# Substitutions in a nanobody designed against an NAD(P)-binding domain

The target is an NAD(P)-binding domain-containing protein from the Terrabacteria group.

Target sequence, possibly one domain of the protein: MARLRVAVLGLGEAGSAIAQDLLLAGAEVVGFDPVPEKTVPGLLRAQSEAEAAEGASLVLSVNWARVAREVAEKVAPVLRPGQVYADLLSTRQNWGPPL

Starting nanobody, numbered sequentially along the chain: QVQLQESGGGLVQAGGSLRLSCAASGSTSRILISGWYRQAPGKEREFVAGIVSSGVTIYADSVKGRFTISRDNAKNTVYLQMNSLKPEDTAVYYCAVLPLSSIGSIGRGGGLFPYWGQGTQVTVSS

Computed backbone of the complex, before any changes:
């Protein structure tokens, strides 16, 4: 089975911890945060939310509702059938593509 | 397969406390992410609190300072201690977990959390 590729959008305290746990569990992790210094060891850092999302099986948004809508809008145009977009901090869990 | 059993809900007066439990059975895999969500009548289900396997906790602003999520790894159980309860906290509370063994199957069932409890009612009277 191919390794899971996960995009983590939002690398604050929670997002960074989730990314680190996924890396330790053997997933490939691509991340993005508008603050360039936010990263974790072993994370592949994309230059945008859309870039991070492309090619990921699972796209996790770890942003509060004020930002989460903006992130979803940036990612929606690049989502393909078969990708899962999940917003951990909002009511919209477990929806499939497209947004 | 994982089964989740929620308990600890009930009726309580405003200002009171309740402790919810979510016991996971049927899996020996480490739980990577556990969360509590709630749904009040006529509203969408909303995030309440989460805990990552590293111990990092996440809280919705509406509960921060009043609710505490914790985990007992030996019992495979996640808790939500709810203090200073308000009528606005009235809802059905659901736990959800993402085990390590489920990472490769995320998306096959259409979402992040493959396992949810059936919910426990919390009612806070004024």
């Amino acid at each position: 089975m191919a390794r899971l590729r996960v995009a983590v959008l939002g690398l604050g305290e929670a997002g960074s911890a989730i990314a680190q746990d996924l890396l330790l569990a053997g997933a490939e992790v691509v991340g993005f945060d508008p603050v360039p210094e936010k990263t974790v060891p072993g994370l592949l850092r994309a230059q945008s939310e859309a870039e991070a999302a492309e090619g990921a099986s699972l796209v996790l948004s770890v942003n509060w509702a004020r930002v989460a809508r903006e992130v979803a809008e940036k990612v929606a145009p690049v989502l393909r059938p078969g990708q899962v977009y999940a917003d951990l901090l909002s009511t919209r869990q477990n929806w499939g593509p497209p947004l | 397969q994982v089964q989740l059993q929620e308990s600890g809900g009930g009726l309580v007066q405003a200002g009171g406390s309740l402790r919810l439990s979510c016991a996971a059975s049927g899996s020996t895999s480490r739980i990577l992410i556990s969360g509590w969500y709630r749904q009040a009548p006529g509203k969408e289900r909303e995030f309440v609190a989460g805990i990552v396997s590293s111990g990092v906790t996440i809280y919705a602003d509406s509960v921060k300072g009043r609710f505490t999520i914790s985990r007992d790894n030996a019992k495979n159980t996640v808790y939500l201690q709810m203090n200073s309860l308000k009528p606005e906290d009235t809802a059905v509370y659901y736990c959800a977990v993402l085990p390590l063994s489920s990472i490769g199957s995320i998306g096959r069932g259409g979402g992040l959390f493959p396992y949810w409890g059936q919910g426990t009612q919390v009612t806070v009277s004024s």

All structures and binding effects described here are computed, and none has been measured.

## Trial 1

The binder variant with Val56 to Gly and Gly107 to Ile is predicted to lose affinity relative to the parent sequence, meaning the best design so far. Val56 in CDR2 rests against target Glu13 and Ala17, while Gly107 in CDR3 only grazes target Val84. The variant cannot be placed reliably. Removing the valine side chain may cost packing, or isoleucine may crowd a spot suited to glycine.

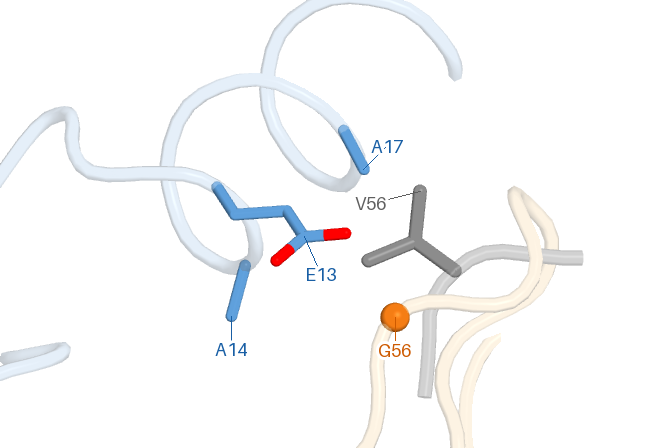
Val56 to Gly near target Glu13, Ala14 and Ala17, with the old side chain gray, the new one orange and target residues blue. In every panel, a dashed line is a polar contact in that particular model; only those that persist from model to model count as bonds in the text.

## Trial 2

For the binder carrying Ile106 to Val and Leu112 to Trp, both in CDR3, predicted association is favored over the parent sequence. Valine keeps the contact with target Leu58. Leu112 meets target Leu60, whereas tryptophan also reaches Ile18, Val62, Ala86, Asp87 and Leu88, and hydrogen-bonds to the Ala86 backbone.

The broad ring and its NH donor plausibly explain the gain, outweighing binder Ile33's lost contact with target Ile18, though neither substitution is tested alone. Both are carried forward.

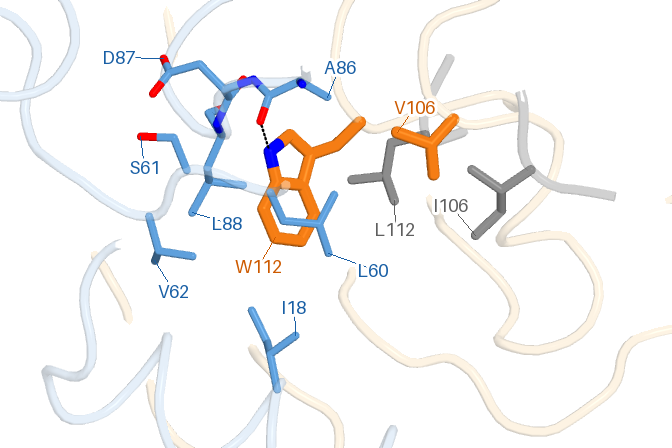
Leu112 to Trp and Ile106 to Val, with target residues including Ile18, Leu60, Ala86 and Leu88.

## Trial 3

With Tyr59 to Ser and Val106 to Ile, predicted binding is diminished. Binder position 59 in CDR2 only brushes target Trp64 before and after, and either residue at 106 lies against target Leu58. These contacts do not explain the decline, and the parent sequence stays.

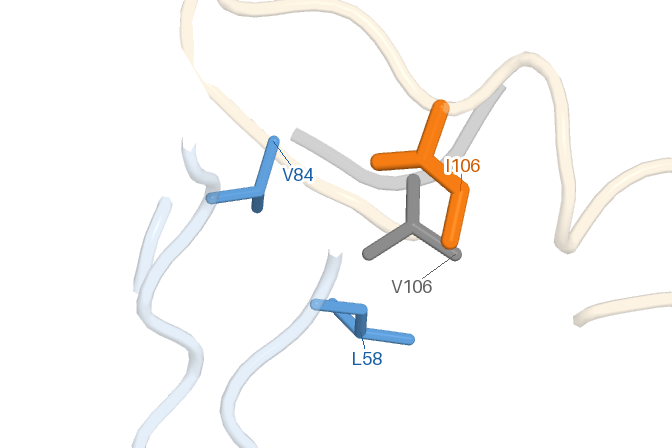
Val106 to Ile near target Leu58 and Val84, with the old binder laid onto the new pose.

## Trial 4

Consider Arg30 to Thr in CDR1 and Ser53 to Thr in CDR2, which together greatly worsen predicted binding. Binder Ser53 hydrogen-bonds to target Asp21, which Arg30 touches lightly. The variant has no dependable pose. Threonine retains a hydroxyl, but its methyl group might disturb that bond, and losing arginine removes a positive charge near the aspartate. Neither substitution is kept.

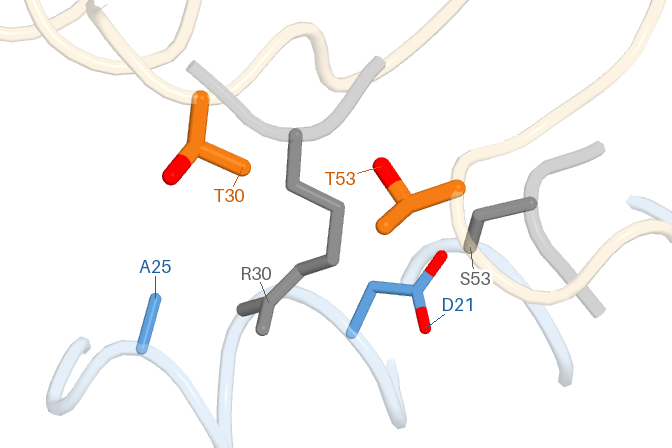
Ser53 to Thr and Arg30 to Thr near target Asp21 and Ala25.

## Trial 5

Next to the parent sequence, the variant with Gly107 to Ile and Gly111 to Lys is expected to bind far worse. These CDR3 glycines skim target Val84 and Ala86, respectively, and no convincing complex emerges without them. Glycine permits tight turns and close approach, so larger residues could distort the loop or collide with the target strand. Both glycines stay.

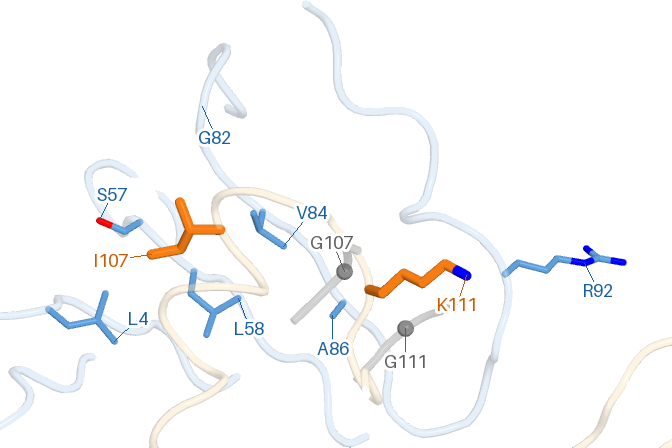
Gly107 to Ile and Gly111 to Lys, laid onto the earlier pose, with target residues including Leu58, Val84 and Ala86.

## Trial 6

What Leu100 to Met and Gly107 to Lys do to predicted binding is reduce it sharply, so the pair is dropped. In CDR3, Leu100 sits against target Ala25 and Gly107 lies near target Val84; the variant's placement is uncertain. Every replacement of Gly107 so far accompanies an unreliable pose, suggesting a need for glycine, although each comes with another substitution.

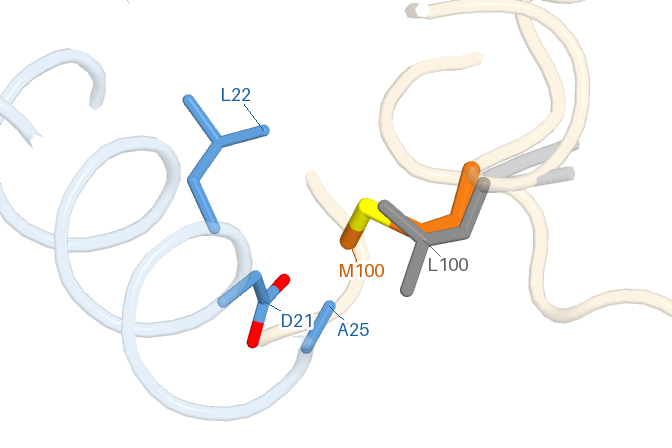
Leu100 to Met near target Asp21, Leu22 and Ala25.

## Trial 7

The variant with Leu32 to Ile and Ile103 to Gln is predicted to lose affinity and is set aside. In CDR1, position 32 trades target Ile18 and Asp21 for Leu22. In CDR3, Ile103 nestles among target Leu4, Leu22 and Leu58, but glutamine finds no lasting partner, perhaps because its polar amide suits that oily patch poorly.

The pose shifts, restoring contacts such as binder Ile33 with target Ile18, while binder Leu100 and Val106 leave target Ala25 and Leu58.

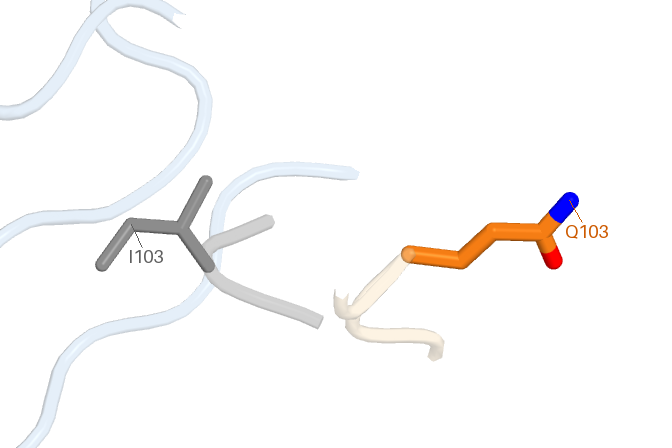
Ile103 to Gln, with the old binder laid onto the new pose and no target residue close enough to draw.

## Trial 8

For the binder carrying Ile33 to Leu and Pro114 to Glu, modelled association is favored over the parent sequence. Position 33 in CDR1 meets target Leu88 either way, and position 114 in CDR3 makes no persistent contact.

The pose moves, bringing binder Ile58 against target Trp64 and binder Leu98 against Leu88. Binder Val106 exchanges target Leu58 for Ser57, while binder Val56 and Ile103 lose target Ala14 and Leu4. The benefit may come from this reseating, and both substitutions are carried forward.

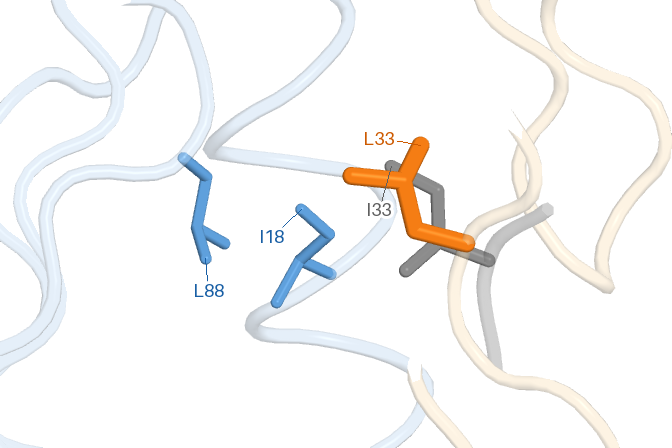
Ile33 to Leu near target Ile18 and Leu88.

## Trial 9

With Ile58 to Thr and Val106 to Ile, predicted binding is greatly diminished, and the parent sequence stands. Binder Ile58 in CDR2 contacts target Ala14 and Trp64, and binder Val106 contacts target Ser57 and Val84. The variant finds no trustworthy pose. Smaller, more polar threonine may cover the tryptophan poorly, though its effect is not isolated.

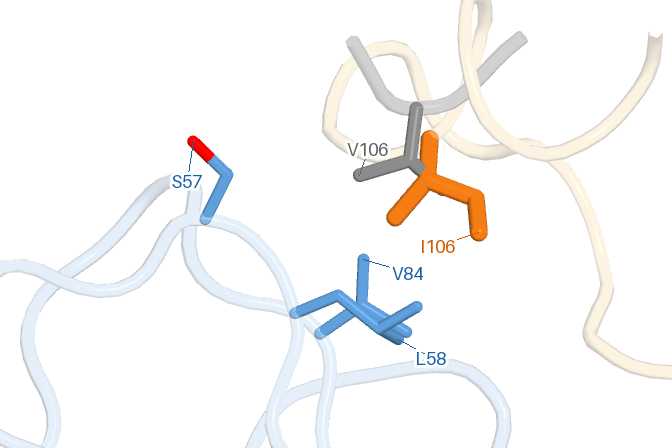
Val106 to Ile near target Ser57, Leu58 and Val84.

## Trial 10

Consider Ser54 to Tyr and Ile58 to Tyr, which strongly worsen predicted binding and are discarded. Binder Ser54 lies at the edge of target Ala17 and Asp21, while Ile58 fits against target Ala14 and Trp64. The variant's position is unresolved, possibly because bulky rings do not fit where CDR2 approaches the target helix.

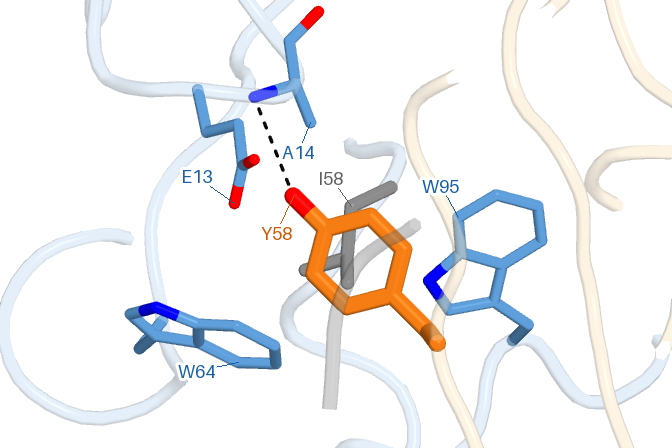
Ile58 to Tyr near target Glu13, Ala14, Trp64 and Trp95.

## Trial 11

Next to the parent sequence, the variant with Thr57 to Asn and Leu100 to Ile is predicted to bind about equally well. Binder position 57 in CDR2 remains marginal to target Glu13. Ile100 touches target Ala25 more lightly than leucine does, while binder Ser54 gains a backbone hydrogen bond with target Asp21. These changes may offset each other, and the parent sequence is retained.

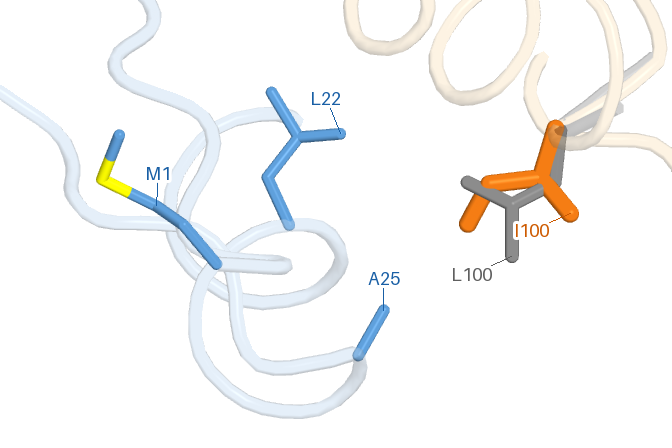
Leu100 to Ile near target Met1, Leu22 and Ala25.

## Trial 12

What Val106 to Ile and Phe113 to Lys do to predicted binding is improve it, and both are adopted. Binder position 106 keeps target Ser57 and trades Val84 for Leu4. Position 113 in CDR3 has no stable contact before or after. Binder Trp112 loses target Leu60 and Leu88, and binder Glu44 loses target Thr91.

The contacts give no clear explanation. Val106 to Ile also appears in the unfavorable trials 3 and 9, so its value may depend on context, or lysine may supply the benefit indirectly.

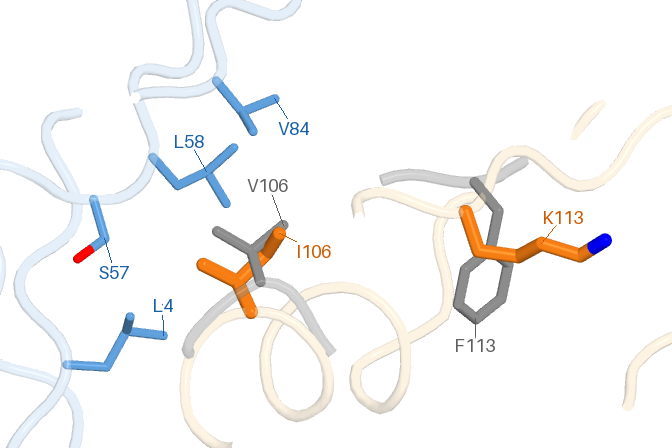
Val106 to Ile and Phe113 to Lys, with target Leu4, Ser57, Leu58 and Val84.

## Trial 13

The variant with Ile103 to Leu and Arg108 to Pro is predicted to lose much affinity and is not kept. Binder position 103 gives up target Leu22 and Leu58 for Leu4, and binder Leu32 loses target Asp21. Neither residue at 108 engages the target consistently. Since leucine is also hydrophobic, isoleucine's shape may matter; alternatively, proline may restrict the CDR3 backbone.

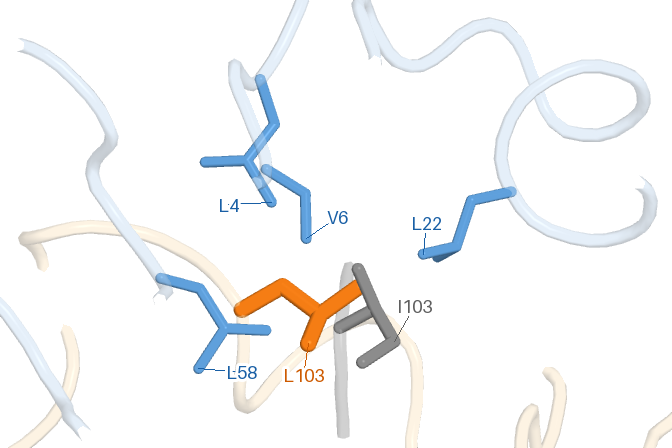
Ile103 to Leu near target Leu4, Val6, Leu22 and Leu58.

## Trial 14

For the binder carrying Tyr59 to Ile and Ile106 to Lys, predicted association is strongly disfavored, leaving the parent sequence in place. Binder Tyr59 grazes target Trp64, and Ile106 lies against target Leu4 and Ser57. No credible pose results. A charge may be costly beside Leu4, but both replacements of Tyr59 accompany declines, so the tyrosine may also matter.

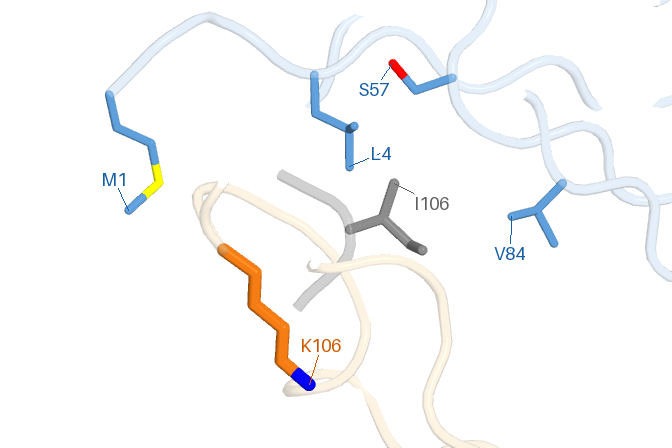
Ile106 to Lys, laid onto the earlier pose, near target Met1, Leu4, Ser57 and Val84.

## Trial 15

With Arg30 to Leu and Leu98 to Ile, predicted binding is greatly diminished. Binder Arg30 now forms a salt bridge with target Asp21, which uncharged leucine cannot replace. In CDR3, Ile98 only brushes target Leu88, against which Leu98 fits snugly. Neighboring contacts rearrange, with binder Val52 leaving target Ala14 and Ala17 and binder Val56 gaining Ala17. Both the lost charge pair and looser packing could contribute, and neither substitution is kept.

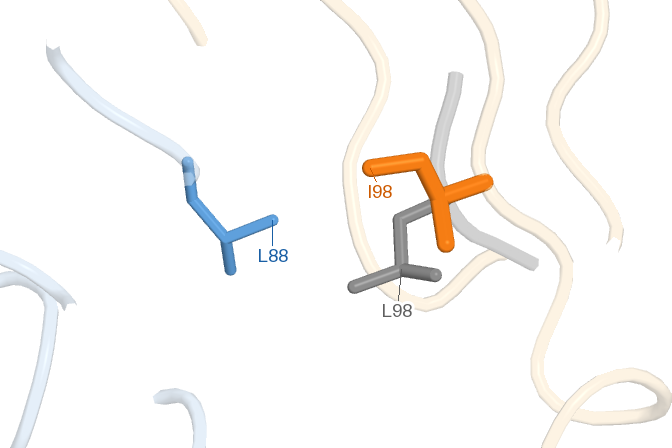
Leu98 to Ile beside target Leu88.

## Trial 16

Consider Val97 to Trp and Trp112 to Ser, which severely worsen predicted binding. Binder position 97, at the base of CDR3, makes no steady contact either way. Trp112 covers target Leu58, Val84 and Ala86, whereas serine only skims target Trp95. The pose shifts, moving binder Ile106 from target Ser57 to Leu58. Losing the large ring probably uncovers the hydrophobic strands, consistent with trial 2. The pair is dropped.

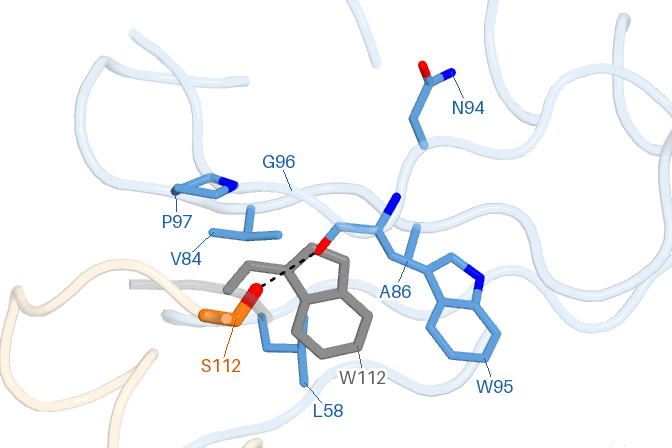
Trp112 to Ser, with target residues including Leu58, Val84, Ala86 and Trp95.

## The final design

The best design comes from trial 12 and is predicted to bind far better than the start, with moderate confidence in its interface. It carries Ile33 to Leu, Leu112 to Trp, Phe113 to Lys and Pro114 to Glu, with position 106 back at isoleucine.

Final sequence: QVQLQESGGGLVQAGGSLRLSCAASGSTSRILLSGWYRQAPGKEREFVAGIVSSGVTIYADSVKGRFTISRDNAKNTVYLQMNSLKPEDTAVYYCAVLPLSSIGSIGRGGGWKEYWGQGTQVTVSS

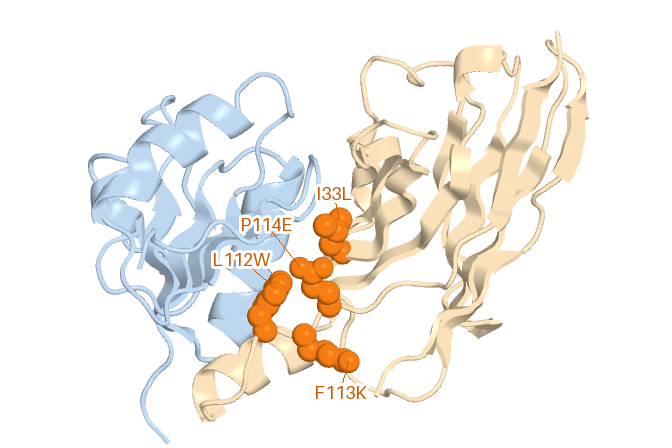
The final complex, with the target pale blue, the binder pale orange and side chains that differ from the start as orange spheres.

## What this target wants from a binder

The predictions favor a large aromatic residue at binder position 112, covering target Leu58, Val84 and Ala86. Nearby, they favor isoleucine at 103 against target Leu22 and Leu58, and isoleucine or valine at 106.

Along the target helix, the modelled interface pairs Asp21 with a positive charge at binder position 30 and a small hydroxyl at 53, flanked by aliphatic binder residues Leu32, Val52, Val56 and Leu100. Binder Ile58 and framework Phe47 cover target Trp64 and Leu89. Binder Leu33 and Leu98 meet target Leu88, whose backbone hydrogen-bonds to framework Tyr37.

The predictions disfavor shrinking binder Trp112, putting glutamine at 103 or lysine at 106, crowding CDR2 with rings, and replacing Gly107, Arg30, Ile58 or Tyr59. Because every trial pairs substitutions, these preferences remain inferences.